# Reshaping a minibinder against an FAD-binding oxidoreductase

The binder covers a largely hydrophobic surface of an FAD-binding oxidoreductase from Gammaproteobacteria: one face of a helix, with a charged residue near each end, and the loops on either side. Nothing here has been measured, and all structures and effects on binding are computational predictions.

Target sequence: MRLLFLFFLLLSAPLSAQTLEAFSSDGCSAFPDGTLAQQELWLSCCTDHDYAYWKGGTFQERVEADEALRQCVASLGEPEIAVLMLAGVRVGGTPFLPTEFRWGYGWPFPRGYRALSEEESLQVEALAPK

Starting binder: QDDDDDFAEEFKKDAKEFLKLAKKYIKKLEKKLKDSGGDDDEDTVMIKSLRKMYKAVKKILNSL

Predicted complex (target, then binder):
């Protein structure tokens, strides 16, 4: 009796189930990963940004991820490059174009902005970089 | 309704800002490269990357 009731509860919550791809990052994409003297100077900033983009989320979460990129690059002594990179990801990271660097790129296109479901959050945890 | 209209308006705003900043920074690097005798490979790589991104963004903007 209780098992059948739990089974019906699971059937009555039909959230869109998408399958997350394993995390991958190409660094700063078309933008250089650093200077000639330090060729990976801001690579870790881009990798952290790619992690946020891979999992996606709400519009506000994208705003926060993009600002975190600016702050990360600026903290390395490149505030002018940081502002340029912010402008780049603001325009290039739209979830509404089927690019490999779109907000939510770990999920199938289209996705847009949406909070991760509980099931989707479990997939992120399972497939996150180690 | 109008997810397409919201996308186009937001993209136009962000694209115009990026194109302005990229153009300004390209001009800064071109002047720096000229003043240094044109042998700074870092500035050359950055200019090439920014021109490529500028062209791509402008192409999308012009299609809207």
């Amino acid at each position: 009796m209780r098992l059948l009731f739990l089974f019906f509860l699971l059937l009555s919550a039909p959230l869109s189930a998408q399958t997350l791809e394993a995390f991958s990052s190409d660094g700063c994409s078309a933008f250089p990963d650093g200077t000639l003297a330090q060729q990976e100077l801001w690579l870790s900033c881009c990798t952290d940004h790619d992690y946020a983009y891979w999992k996606g989320g709400t519009f506000q979460e994208r705003v926060e991820a993009d600002e975190a990129l600016r702050q990360c690059v600026a903290s390395l002594g490149e505030p002018e490059i940081a502002v340029l990179m912010l402008a780049g990801v603001r325009v290039g990271g739209t979830p509404f174009l089927p690019t490999e660097f779109r907000w939510g790129y770990g999920w199938p296109f289209p996705r847009g902005y949406r909070a991760l479901s509980e099931e989707e959050s479990l997939q992120v945890e399972a497939l996150a970089p180690k | 309704q109008d997810d397409d209209d919201d996308f186009a308006e937001e993209f136009k705003k962000d694209a115009k800002e990026f194109l302005k900043l990229a153009k300004k920074y390209i001009k800064k690097l071109e002047k720096k490269l000229k003043d240094s005798g044109g042998d700074d490979d870092e500035d050359t790589v950055m200019i090439k990357s920014l021109r490529k991104m500028y062209k791509a963004v402008k192409k999308i903007l012009n299609s809207l």

The binder's first helix lies along the target helix from Glu80 to Val91 and reaches the loop around Phe96. Its second helix meets the target loop from Ala30 to Leu36. Each step makes substitutions in the reference, the best design so far, which is initially the starting binder.

## Step 1: F11L, A15S, L21M

In the binder's first helix, Phe11 rests on target Val91, Ala15 grazes that same residue, and Leu21 brushes target Val83, Leu84 and Ala87. The modelled interaction gets much weaker, and no reliable pose emerges. Losing the ring over Val91 may matter, but the three effects cannot be separated.

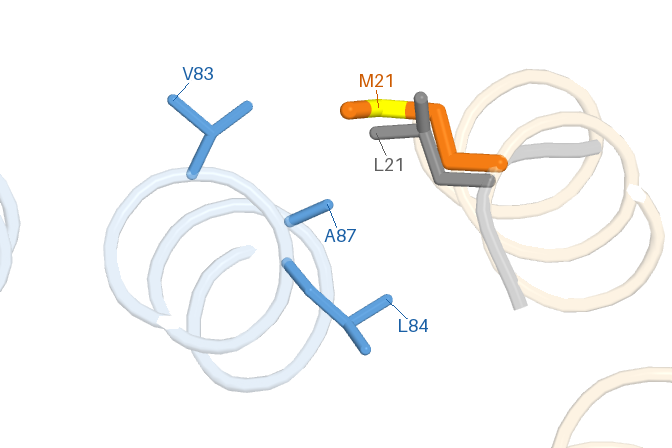
L21M beside target Val83, Leu84 and Ala87, with the old side chain gray, the new one orange and target residues blue. Each close-up shows one of several predicted models, with close polar atoms joined by dashes; the text goes by what most predictions agree on, which may be fewer bonds.

## Step 2: F7K

Binder Phe7, early in the first helix, lies against target Thr94, Phe96 and Leu97. Lysine here is predicted to impair binding severely, leaving the binder's placement uncertain. This reference probably depends on the ring to cover that mostly nonpolar loop.

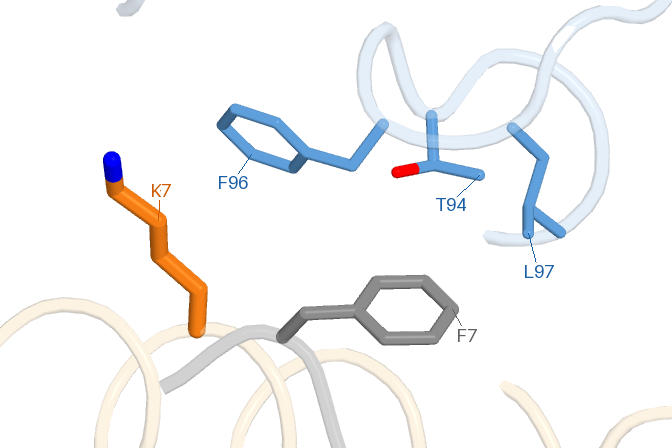
F7K with target Thr94, Phe96 and Leu97.

## Step 3: F18A, L21V, E42F

Binder Phe18 covers target Leu84, Ala87, Gly88 and Val91, next to the lightly engaged Leu21. In the second helix, Glu42 contacts target Thr35 and Leu36 and hydrogen-bonds to the Leu36 backbone. The result is a far weaker modelled interaction, with no dependable pose. Removing a central ring and a hydrogen-bonding group could both be costly, though neither is tested alone.

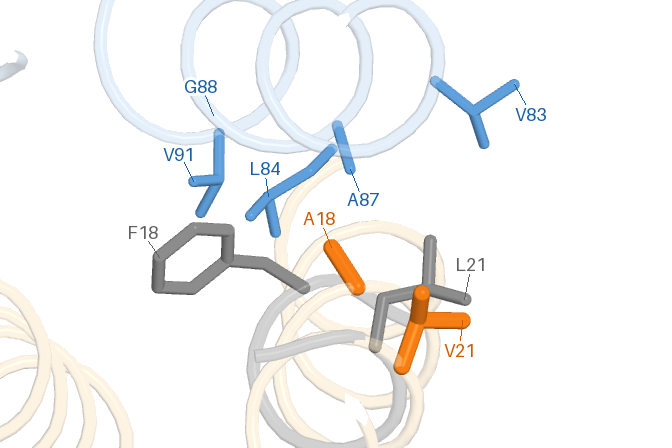
F18A and L21V, laid onto the earlier pose, with target Val83, Leu84, Ala87, Gly88 and Val91.

## Step 4: A22K

Ala22, in the binder's first helix, only just reaches target Leu84. Predicted binding falls sharply, and the complex has no well-defined arrangement. A long, charged side chain may be hard to accommodate beside that leucine.

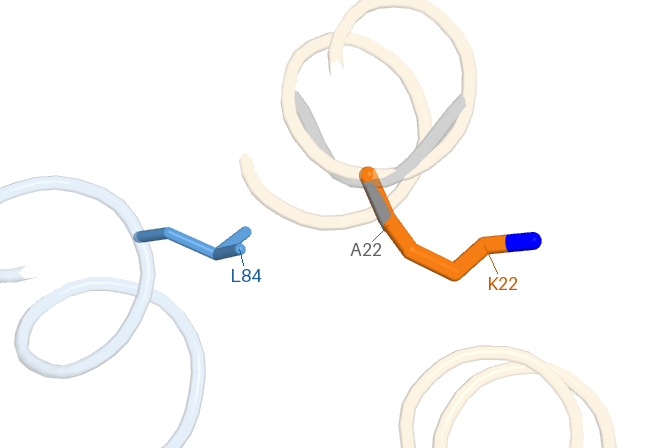
A22K next to target Leu84.

## Step 5: F11V, A15W, E42Y

Binder Phe11 and, more faintly, Ala15 touch target Val91, while Glu42 holds the target loop at Thr35 and Leu36. These substitutions are predicted to impair binding greatly. With no trustworthy pose, crowding by tryptophan, reduced cover of Val91 and a lost hydrogen bond all remain possible causes.

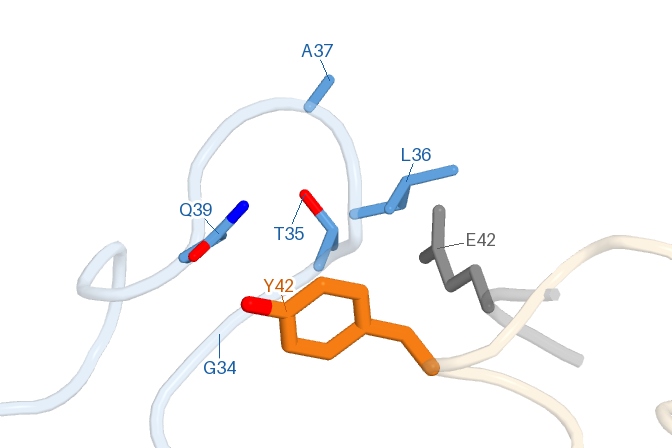
E42Y beside target Gly34, Thr35, Leu36, Ala37 and Gln39.

## Step 6: A22P, V45I, S49Y

Binder Ala22 skims target Leu84. On the second helix, Val45 grazes target Pro32, and Ser49 hydrogen-bonds to the backbone of target Ala30. The modelled interaction becomes much weaker, and the binder cannot be placed reliably. Proline, which interrupts a helix's hydrogen bonds, is a plausible but unproven cause.

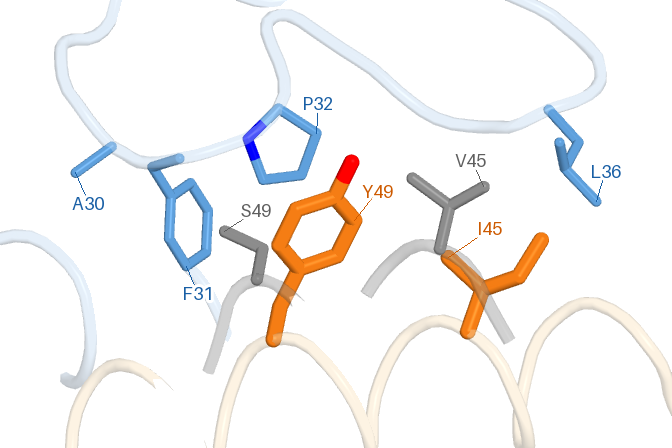
S49Y and V45I with target Ala30, Phe31, Pro32 and Leu36.

## Step 7: F7W, A15V, S49D

Binder Phe7 covers the target's Phe96 loop, Ala15 sits at the edge of target Val91, and Ser49 bonds to the target backbone at Ala30. A large loss of predicted binding follows. No clear pose is available to explain it, although extra bulk or a carboxylate near nonpolar surface could contribute.

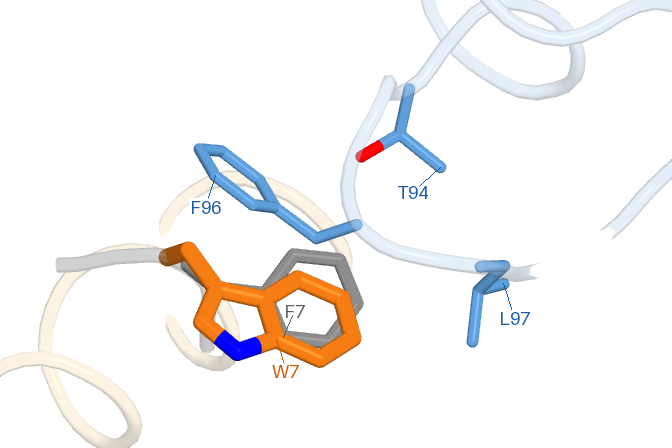
F7W with target Thr94, Phe96 and Leu97.

## Step 8: K28Y

Lys28, late in the binder's first helix, forms a salt bridge with target Glu80. With tyrosine, the modelled interaction gets weaker. The new ring finds no lasting partner, binder Tyr25 loses contact with Glu80, and binder Met53 leaves target Ala30. The charge pair probably helps secure this end of the interface.

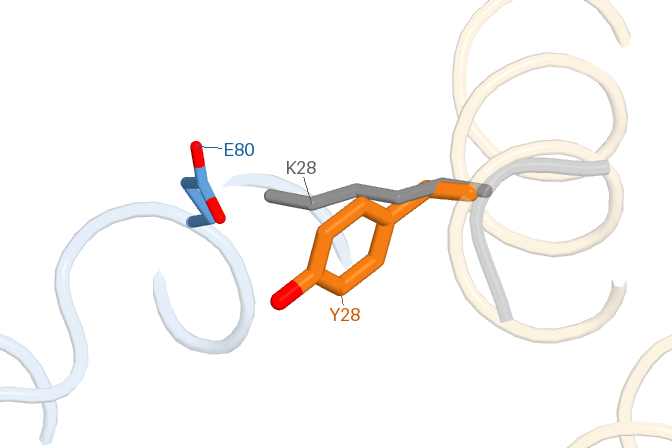
K28Y near target Glu80.

## Step 9: F7A, A22Q, K28Q

Along the first helix, Phe7 meets the target's Phe96 loop, Ala22 brushes target Leu84, and Lys28 pairs with target Glu80. Replacing all three is predicted to impair binding severely. No convincing pose remains, perhaps because the helix gives up a hold at each end.

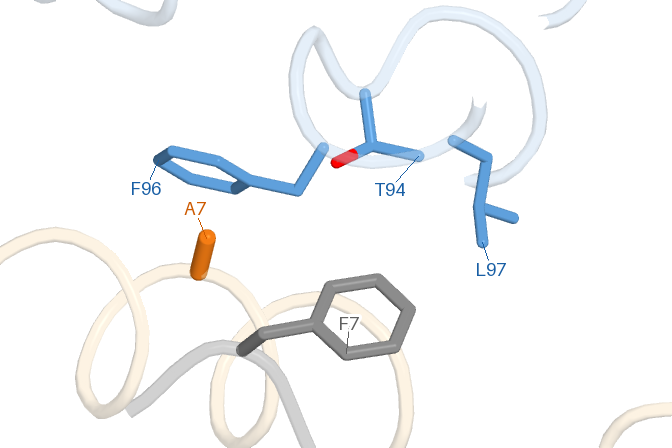
F7A, laid onto the earlier pose, with target Thr94, Phe96 and Leu97.

## Step 10: L21V

Binder Leu21 makes only glancing contact with target Val83, Leu84 and Ala87. Valine is predicted to improve binding, and this variant becomes the reference.

Val21 settles against all three residues, suggesting that a shorter, branched side chain fits the target helix more closely. Elsewhere, binder Glu10 gains contact with target Tyr113, while Phe18 loses target Leu84, and Ser49 and Met53 give up their hold on target Ala30. L21V is also part of step 3, so the loss there probably comes from its companions.

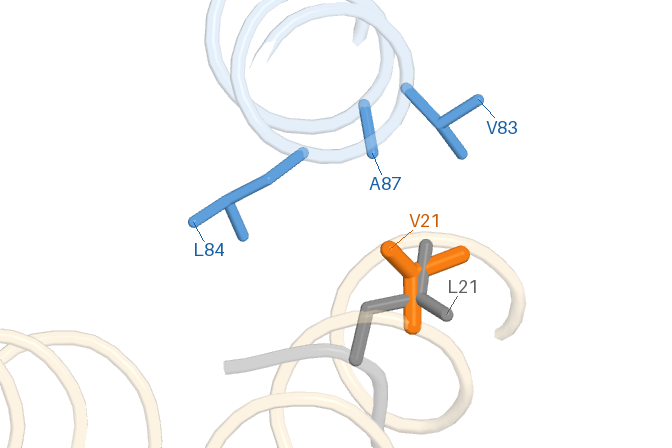
L21V with target Val83, Leu84 and Ala87.

## Step 11: V45R, S49I, M53L

In the reference's second helix, Val45 and Ser49 now lack consistent target contacts, and Met53 merely grazes target Ala30. The modelled interaction gets stronger, so all three substitutions are carried forward.

Arg45 lies against target Pro32 and Leu36 and hydrogen-bonds to the Gly34 backbone. Ile49 also meets Pro32, which binder Met46 releases, while Leu53 lightly touches target Ala30 and Phe31. Arginine's long stem and polar tip seem suited to a loop offering both nonpolar side chains and exposed backbone, but the gain belongs to the set.

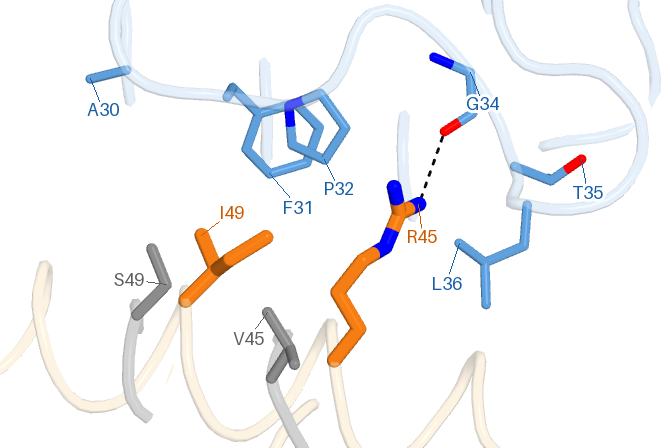
V45R and S49I beside target Ala30, Phe31, Pro32, Gly34, Thr35 and Leu36.

## Step 12: E42L

Binder Glu42 touches target Thr35 and Leu36 and hydrogen-bonds to the latter's backbone. Leucine makes the modelled interaction far weaker.

Leu42 contacts target Pro32, Thr35 and Leu36, but its side chain cannot hydrogen-bond. Binder Met46 regains Pro32, whereas Arg45 loses both Pro32 and its bond to Gly34, and Tyr25 loses target Glu80. Polar bonds appear to position the binder on this loop in a way that hydrophobic contact does not replace.

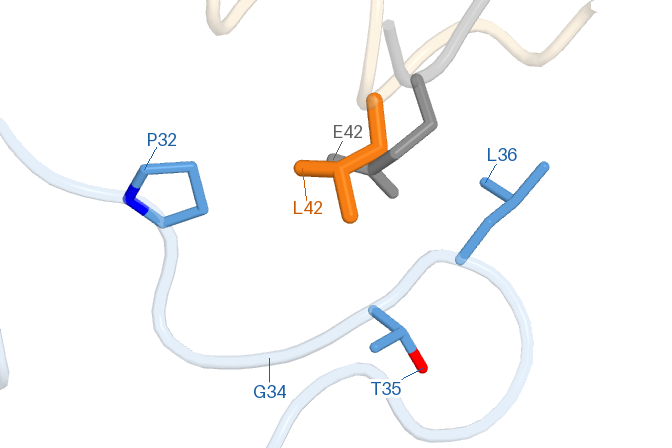
E42L, with the old binder laid onto the new pose, beside target Pro32, Gly34, Thr35 and Leu36.

## Step 13: F18H, A22G, I49N

Binder Phe18 covers target Ala87, Gly88 and Val91, Ala22 skims target Leu84, and Ile49 rests on target Pro32. The combination is predicted to impair binding.

The pose shifts: His18 meets target Val83, Leu86 and Ala87, Asn49 meets Phe31 and Pro32, and Gly22 still grazes Leu84. Binder Phe11 and Met46 gain contacts, but Phe7 loses target Phe96, and Asp14 loses target Arg90 and Val91. More polar side chains and a flexible glycine may together unsettle the original fit.

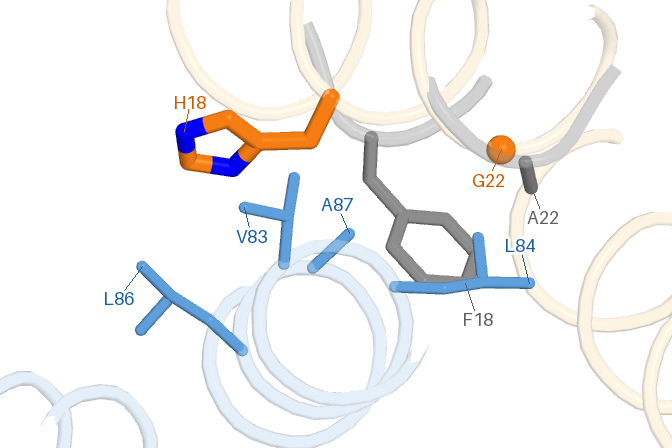
F18H and A22G, with the old binder laid onto the new pose, beside target Val83, Leu84, Leu86 and Ala87.

## Step 14: D2M, F7K, D43S

Asp2, in the binder's opening loop, and Asp43, in its second helix, have no persistent target partners. Phe7 contacts target Thr94, Phe96 and Leu97. Together, the substitutions strengthen the modelled interaction and pass into the reference.

Met2 reaches target Phe96 and Tyr113, Lys7 keeps only Phe96, and Ser43 stays unengaged. F7K alone is very damaging in step 2, so context matters. Met2 may supply the missing nonpolar cover, though the removal of negative charges or the substitutions kept earlier could also contribute.

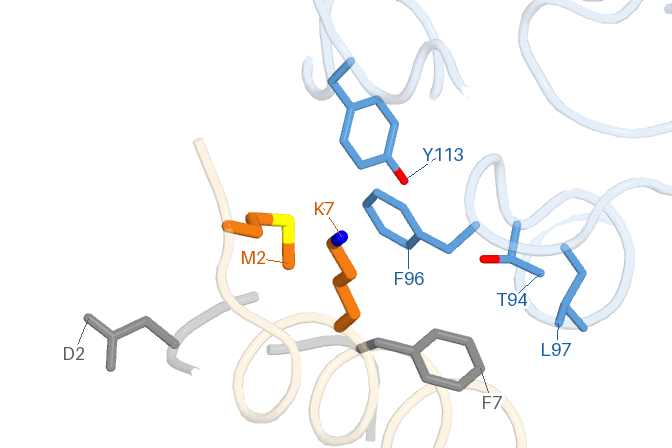
F7K and D2M with target Thr94, Phe96, Leu97 and Tyr113.

## Step 15: K7V, F18Y, R45N

Binder Lys7 touches target Phe96, and Phe18 covers target Ala87, Gly88 and Val91. Arg45 spans target Pro32 and Leu36 while bonding to Gly34. The modelled interaction weakens, and the reference stands.

Val7 retains Phe96 and Tyr18 adds target Leu84, but Asn45 keeps only Leu36. Binder Glu42 gains a backbone hydrogen bond at target Ala37. However, Met2 loses target Tyr113, and binder Glu10 loses its contact with target Phe59 and its salt bridge to Arg62. These losses may outweigh the gains, though no single substitution can be blamed.

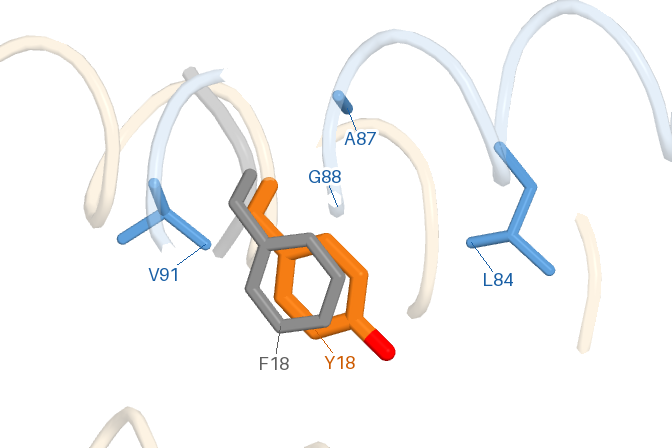
F18Y with target Leu84, Ala87, Gly88 and Val91.

## Step 16: L50I

Leu50, in the binder's second helix, sits against target Leu84. Predicted binding is essentially unchanged, and the reference keeps leucine. Ile50 makes the same contact, suggesting that either branching pattern fits.

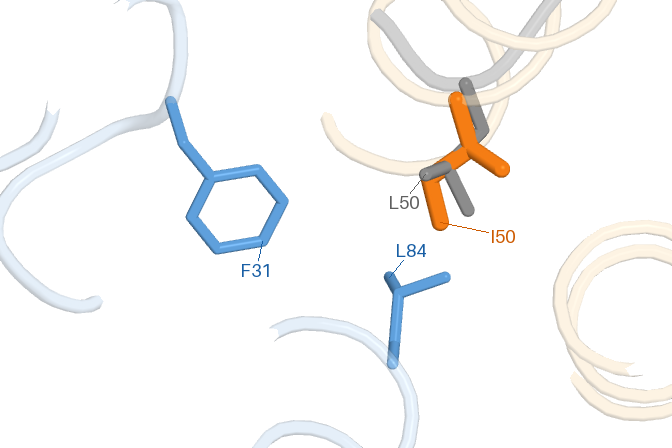
L50I near target Phe31 and Leu84.

## What the target wants from a binder

The best design comes from step 14 and carries D2M, F7K, L21V, D43S, V45R, S49I and M53L. Its modelled interaction is far stronger than the starting binder's, with a well-defined predicted interface.

Final binder: QMDDDDKAEEFKKDAKEFLKVAKKYIKKLEKKLKDSGGDDDESTRMIKILRKLYKAVKKILNSL

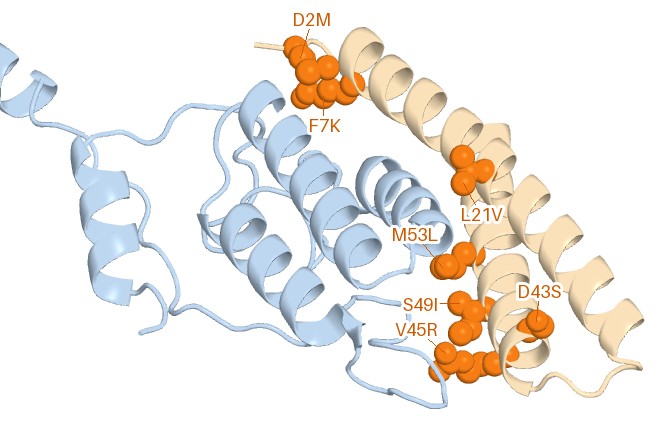
The whole final complex, with the target pale blue, the binder pale orange and side chains that differ from the start as orange spheres.

Along the target helix, the predictions favor nonpolar side chains of matched size: a compact valine at binder position 21 against Val83, Leu84 and Ala87, and leucine or isoleucine at 50 against Leu84. Binder Phe11 and Phe18 cover target Val91, though their replacements are tested only in combinations. At one end of the site, binder Lys28 supplies a positive charge for target Glu80, with Tyr25 alongside.

At the target loop from Pro32 to Leu36, the predictions favor side chains that hydrogen-bond to backbone, as binder Glu42 and Arg45 do, with nonpolar support from Ile49. Target Phe96 appears to need hydrophobic cover, from binder Phe7 or from Met2 accompanying Lys7. Nearby, binder Glu10 pairs with target Arg62 and hydrogen-bonds to Tyr113.

The predictions disfavor trading the polar bonds at binder positions 28 and 42 for hydrophobic bulk, placing lysine at 22, and removing the ring at 7 without support elsewhere.